Scientist: What is the target, and where does the binder sit?

Colleague: It is a two-component system response regulator from Nitrospira. The site combines hydrophobic helix surfaces, an acidic cluster and some basic side chains. Every structure and binding effect here is computed by a prediction model, not measured.

Scientist: The target sequence is: MKHTVLVVEDEQDTADLLKRVLEREGFSVLQAKDGRQASALIGTVRPPSLVLLDLVVPYVSGPEVLKLLRHHPDWKNIPVIVVSADNYEPDIQRALSEGATAYVTKQKGSVGLLQAIKRLLAAAPAQGQMVAKVASAAPRKGRVSMRRRLQSNQRKKRAA

The starting minibinder, of 64 residues, is: MTKEELKEKLAETAREAKAAPGAPRELIKFSELLLILVQEEVAEESLREGLRILEEYRRAFRAQ

Predicted starting complex, target first:
């Protein structure tokens, strides 16, 4: 089964190269060249397996697209990777608090983009299984893995 | 040129391109994607394509 990745990016050469890279990795790619196109796709087409979102796009902003994604009953659990040159920590924290699943920048220590995509898609078979099997409330399978990590993370976060 | 040498050349070129005074938004965004991709296990063809396009942007920018 071929995963579809929605790429929201307004710079043509950037979007085209990213599409070719993803296609070589075996993904189908759906493109939105601005926030208006992205918002029109939400709830209109079959939900993708993952969204790559540039926060700086024309018309409907990236943060507004993220909000629309998270408030849509069929798209609210789709992993969203924000790809941005903006490494200002408050902007990163805001994107994550608004529901971004990951934030990828060129900063040292950032998770690589393809690594993040593959990791989230490996963890997100539950979301694809939910969409393919039965449309229901938010999937609990990904939450089970997150629940175990949250207990472990509570100890790590207190020690950090 | 080895794949690792290609990655190094691409990263150096991308950093120079985005750091140039007055670099256009398109060049900056493309260079930033390339800096992400050189840290990845992507096909050499994709890196070569990225470098070719980057150098075309630089030539166009320098001709200003």
């Amino acid at each position: 089964m071929k995963h579809t990745v929605l790429v929201v990016e307004d710079e043509q050469d950037t979007a085209d190269l990213l599409k070719r890279v993803l296609e070589r990795e075996g993904f189908s790619v759906l493109q939105a060249k601005d926030g208006r196109q992205a918002s029109a796709l939400i709830g209109t087409v079959r939900p993708p397996s993952l969204v790559l979102l540039d926060l700086v796009v024309p018309y409907v902003s990236g943060p507004e697209v993220l909000k629309l994604l998270r408030h849509h009953p069929d798209w609210k659990n789709i992993p969203v990777i924000v790809v941005s040159a903006d490494n200002y920590e408050p902007d990163i924290q805001r994107a994550l608090s608004e529901g971004a699943t990951a934030y990828v920048t060129k900063q040292k220590g950032s998770v690589g983009l393809l690594q993040a995509i593959k990791r989230l898609l490996a963890a997100a078979p539950a979301q694809g299984q939910m969409v393919a099997k039965v449309a229901s409330a938010a999937p609990r399978k990904g939450r089970v893995s997150m629940r175990r990590r949250l207990q472990s993370n509570q100890r790590k976060k207190r020690a950090a | 040129m080895t794949k690792e040498e290609l990655k190094e050349k691409l990263a150096e070129t991308a950093r120079e391109a985005k750091a140039a005074p007055g670099a256009p938004r398109e060049l900056i965004k493309f260079s930033e994607l390339l800096l992400i991709l050189v840290q990845e296990e992507v096909a050499e063809e994709s890196l070569r394509e990225g470098l070719r396009i980057l150098e075309e942007y630089r030539r166009a920018f320098r001709a200003q």

Each design is compared with the incumbent, the best so far. What does E40L do? The binder's loop residue Glu40 rests against target Gly112, Leu113 and Leu114, hydrogen-bonding to the leucines' backbone.

Colleague: It is predicted to be very damaging, and the model finds no reliable placement for the binder. Leucine cannot make those hydrogen bonds, and its branched shape may fit poorly.

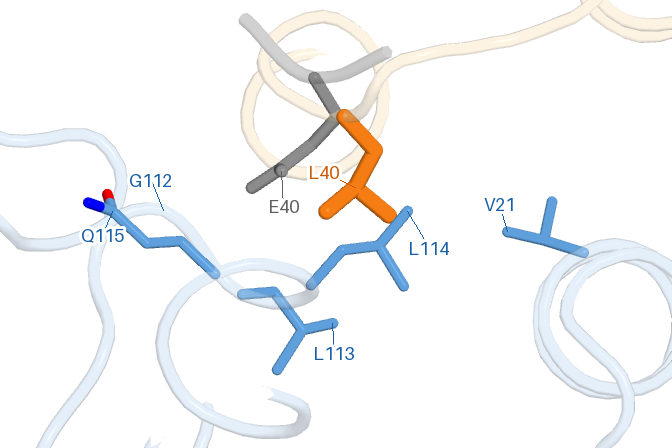
E40L overlaid on the earlier pose, with the old side chain gray, the new one orange and target residues, including Gly112, Leu113 and Leu114, blue. These views use one predicted model apiece and draw its polar contacts as dashes; the text counts only contacts that most of the models share.

Scientist: And L33F? Leu33, in the binder's second helix, touches target Thr14, Leu17 and Leu18.

Colleague: The modelled interaction gets stronger, making this the incumbent. Phenylalanine keeps the same partners and probably fills the hydrophobic patch better, although binder Phe30 loses a backbone hydrogen bond to target Thr14.

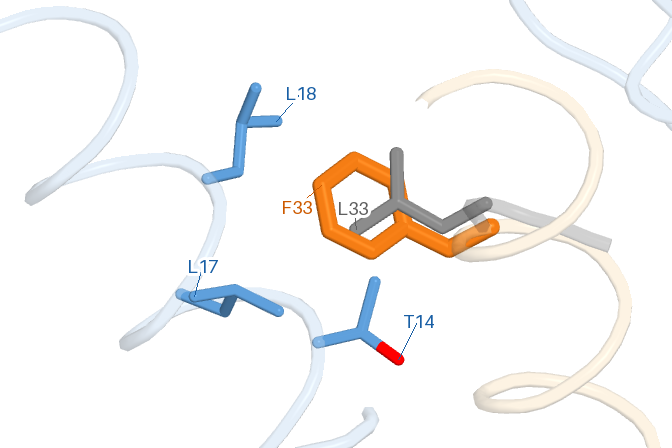
L33F beside target Thr14, Leu17 and Leu18.

Scientist: What about L34Y+Q39E, in the same helix? Leu34 grazes target Leu17, and Gln39 grazes target Lys108 and Gly109.

Colleague: The predicted effect is strongly negative, with no dependable binding pose. Such marginal contacts don't explain it, and neither mutation can be blamed alone.

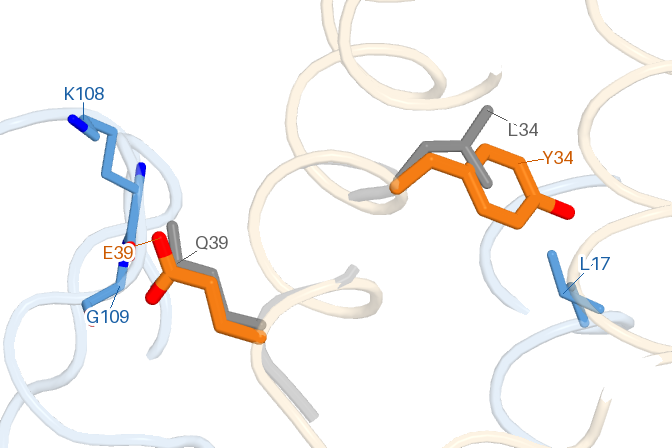
L34Y+Q39E overlaid on the earlier pose, near target Leu17, Lys108 and Gly109.

Scientist: Further along that helix, Ile36 lies against target Thr105 and Lys106. How does I36H fare?

Colleague: It is less likely to bind, by the model. Histidine keeps those partners, adds target Val104 and hydrogen-bonds to the backbone of target Ser84, but binder Leu37 loses target Leu17. A polar ring may suit this spot poorly.

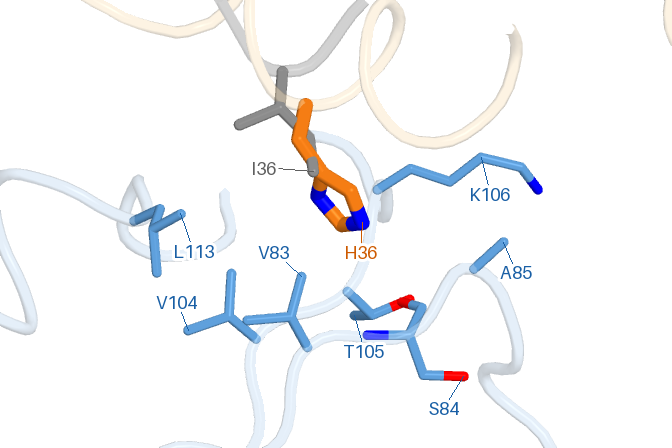
I36H among target Ser84, Val104, Thr105 and Lys106.

Scientist: What about K29S, also in the second helix? Lys29 forms salt bridges with target Glu9, Asp10 and Asp54, touches Glu11 and hydrogen-bonds to Val56's backbone.

Colleague: The modelled interaction gets far weaker, and the binder's placement becomes uncertain. Short, neutral serine presumably cannot reach the acidic cluster or offset its charge.

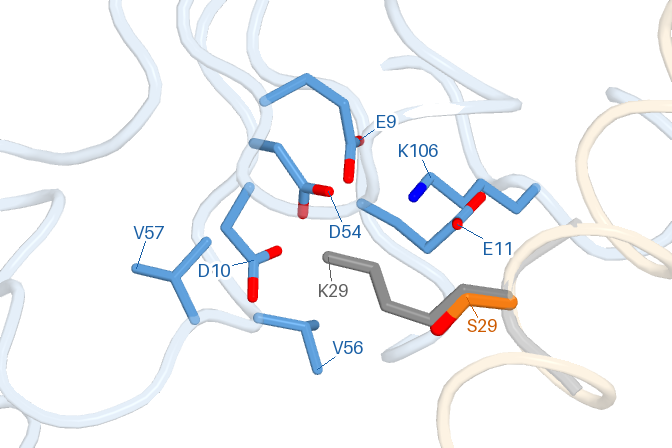
K29S overlaid on the earlier pose, facing target Glu9, Asp10 and Asp54.

Scientist: And I36M+S46D? Ile36 contacts target Thr105 and Lys106, while Ser46, in the binder's third helix, hydrogen-bonds to target Arg24.

Colleague: The pair is predicted to be advantageous and joins L33F in the incumbent. Met36 reaches target Val83 and Leu113, while Asp46 forms salt bridges with target Arg20 and Arg24 and touches Val21. Binder Ala43 now meets target Arg24, and binder Glu49 loses its salt bridge to target Arg20. Hydrophobic fit, charge pairing or both could be responsible.

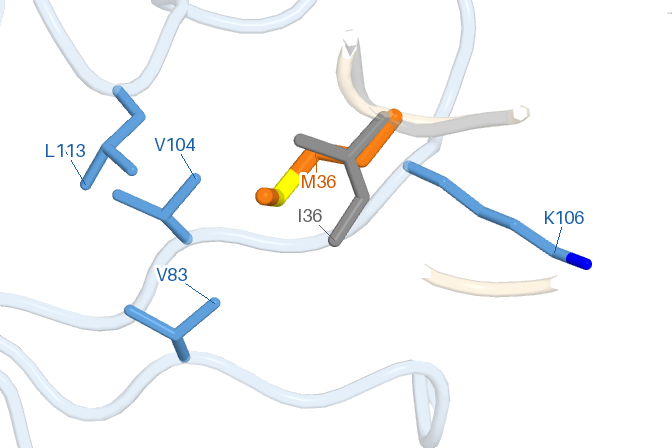
I36M near target Val83, Lys106 and Leu113, with the old binder overlaid on the new pose.

Scientist: What happens with V42L+E49Q? The binder's loop residue Val42 touches target Val21, and its third-helix Glu49 touches target Leu17 and Arg20.

Colleague: This design is much less likely to bind, by the model. Both new residues keep the same partners, so the contacts offer no explanation.

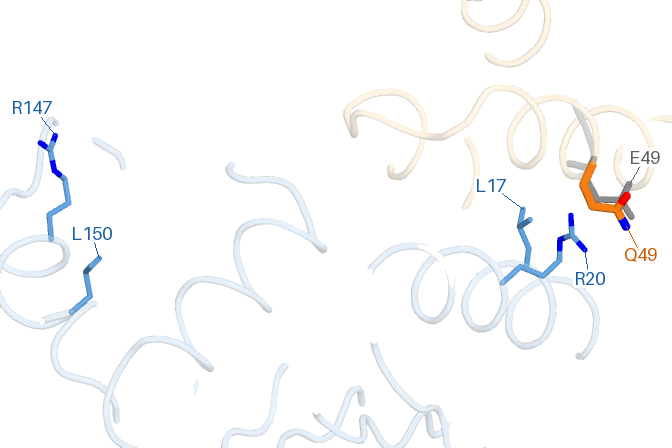
E49Q beside target Leu17 and Arg20.

Scientist: And K18E+L37W? Lys18, in the binder's first helix, sits near the like-charged target Lys106, and Leu37, in the second, contacts target Leu17 and Val21.

Colleague: The predicted effect is strongly negative. Yet Glu18 forms a salt bridge with target Lys106, and Trp37 meets target Leu18, Val21, Leu113 and Leu114, leaving Leu17. Tryptophan's bulk might strain the fit, but the mutations cannot be judged separately.

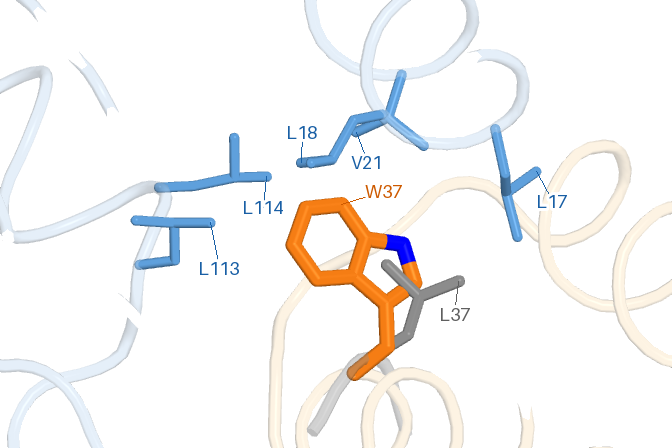
L37W among target Leu17, Leu18, Val21, Leu113 and Leu114.

Scientist: What does E49N do, given that Glu49 leans on target Leu17 and Arg20?

Colleague: It is predicted to be tolerated, and the incumbent stays. Asparagine only brushes those residues, suggesting that this packing contributes little.

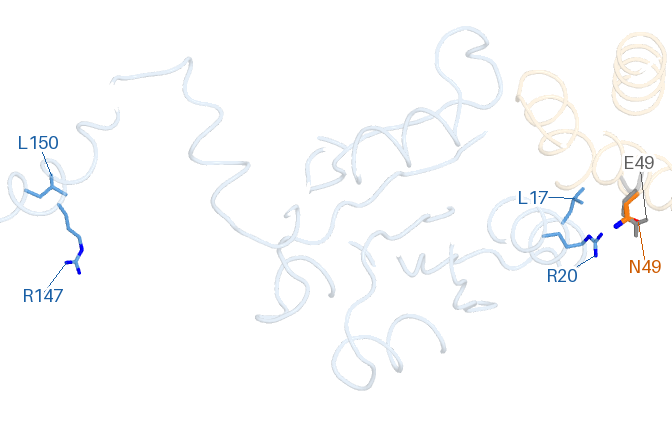
E49N near target Leu17 and Arg20.

Scientist: What about F33Q+E40S? Phe33 covers target Thr14, Leu17 and Leu18, and Glu40 engages target Gly112, Leu113 and Leu114.

Colleague: The modelled interaction gets weaker. Gln33 keeps only target Thr14, while Ser40 hydrogen-bonds to target Leu113's backbone and touches Leu114. Reduced packing at either position could account for it.

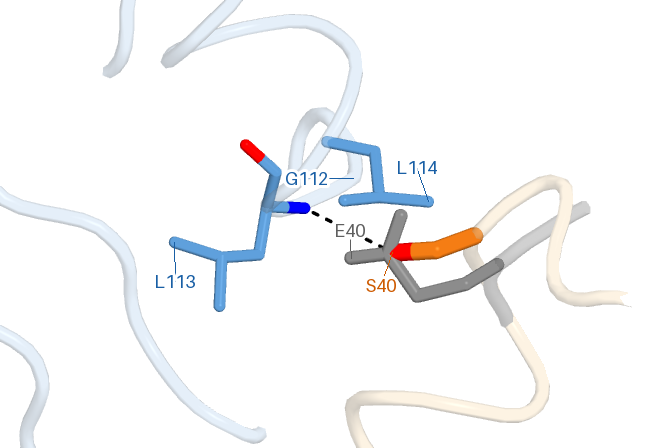
E40S beside target Gly112, Leu113 and Leu114.

Scientist: And V42S, where the binder's loop meets target Val21?

Colleague: It is predicted to be damaging. Serine makes no consistent contact with the target, so the small hydrophobic contact probably matters.

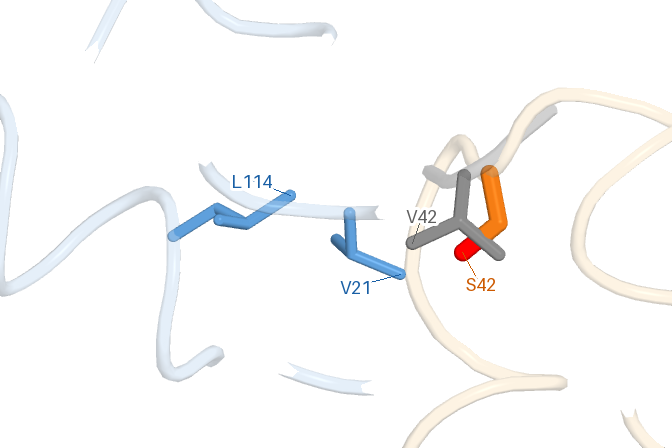
V42S near target Val21 and Leu114.

Scientist: Arg52, in the binder's third helix, has no regular partner on the target. What does R52K do?

Colleague: The predicted effect is neutral, and it is not carried forward. Lysine likewise has no lasting contact and keeps the charge, which probably explains why.

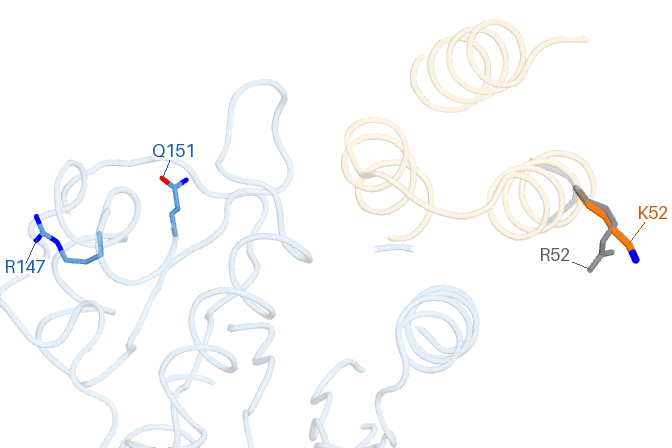
R52K with target Arg147 and Gln151.

Scientist: How about A43Q? Ala43, in the binder's loop, touches target Arg24.

Colleague: It is predicted to be tolerated, leaving the incumbent in place. Glutamine touches the same arginine, and its extra length apparently adds little.

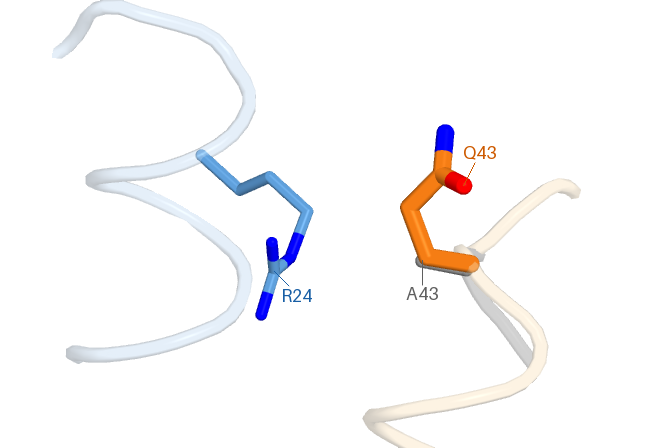
A43Q beside target Arg24.

Scientist: And E40M? Glu40 still lies against target Gly112, Leu113 and Leu114, with its hydrogen bonds to their backbone.

Colleague: The modelled interaction is about unchanged, and the incumbent keeps glutamate. Methionine contacts both leucines without hydrogen bonds, so flexible packing may substitute for them. That points toward shape as the trouble with E40L, although that mutation sits in a different background.

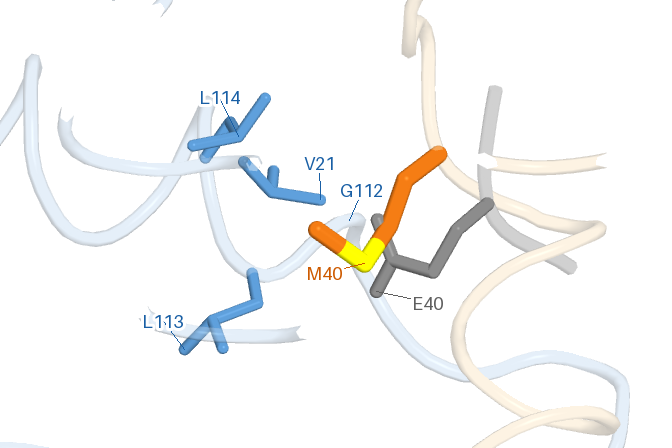
E40M near target Gly112, Leu113 and Leu114.

Scientist: F33Y adds a hydroxyl to the ring facing target Thr14, Leu17 and Leu18. What follows?

Colleague: It is predicted to be very damaging. Tyrosine hydrogen-bonds to target Glu9 and gains Val83 and Lys106, but leaves Leu17. Binder Glu32 and Glu49 also lose target Ala85 and Leu17, respectively. Accommodating the hydroxyl may pull the ring out of its hydrophobic seat.

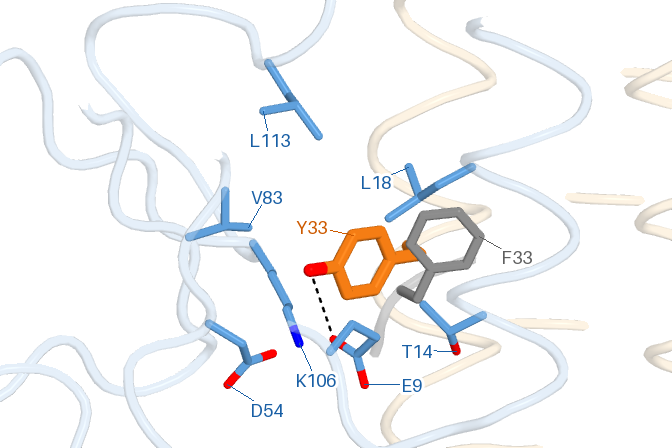
F33Y among target Glu9, Thr14, Leu18, Val83 and Lys106.

Scientist: What about Y57Q? Tyr57, in the binder's third helix, hydrogen-bonds to target Glu11 and Asp13 and rests on the latter.

Colleague: The predicted effect is positive, and this becomes the incumbent. Glutamine keeps only the hydrogen bond to target Asp13. A smaller polar residue may suit this acidic edge, though the contacts alone don't explain the gain.

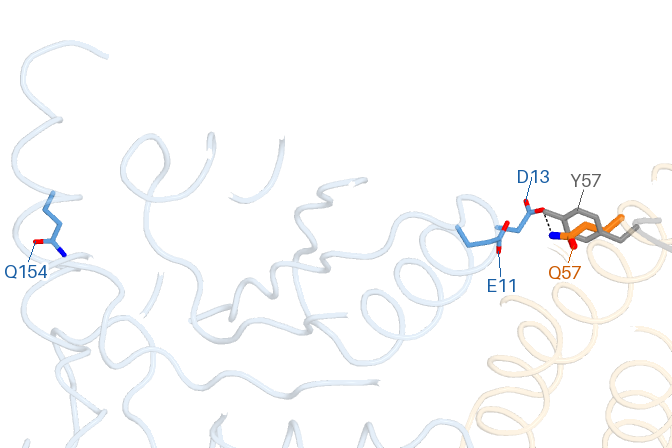
Y57Q beside target Glu11 and Asp13.

Scientist: And I53Y, one turn earlier, where Ile53 touches target Asp13?

Colleague: It is about as likely to bind, by the model, and is not kept. Tyrosine touches the same aspartate. Binder Gln57 gains a hydrogen bond to target Glu11 while binder Glu49 loses target Leu17, changes that may offset each other.

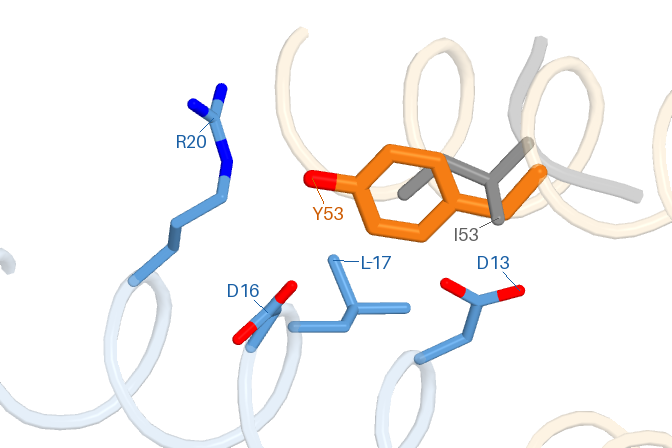
I53Y near target Asp13, Asp16, Leu17 and Arg20.

Scientist: Which design is best overall?

Colleague: L33F+I36M+S46D+Y57Q, which the model rates far more likely to bind than the start. Its sequence is: MTKEELKEKLAETAREAKAAPGAPRELIKFSEFLLMLVQEEVAEEDLREGLRILEEQRRAFRAQ

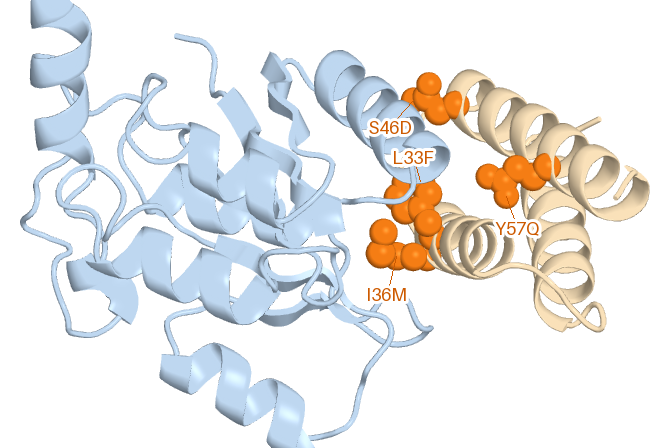
The final complex, with the target pale blue, the binder pale orange and the side chains of L33F+I36M+S46D+Y57Q as orange spheres.

Scientist: So what does this target want from a binder?

Colleague: The predictions favor a lysine at binder position 29, reaching target Glu9, Asp10 and Asp54, and a phenylalanine at 33, covering target Thr14, Leu17 and Leu18. They favor Met36 against target Val83 and Leu113 together with Asp46 facing target Arg20 and Arg24, though only as a pair is their benefit shown. In the binder's loop, they favor a long, flexible glutamate or methionine at 40 and hydrophobic valine at 42. At 57, glutamine is preferred over tyrosine, while 43, 52 and 53 show some latitude, and 49 accepts asparagine.

They argue against serine at binder positions 29 or 42, tyrosine at 33, histidine at 36 and leucine at 40, and against the combinations L34Y+Q39E, V42L+E49Q, K18E+L37W and F33Q+E40S. Polar rings in the hydrophobic center fare poorly in the model even when they add a hydrogen bond.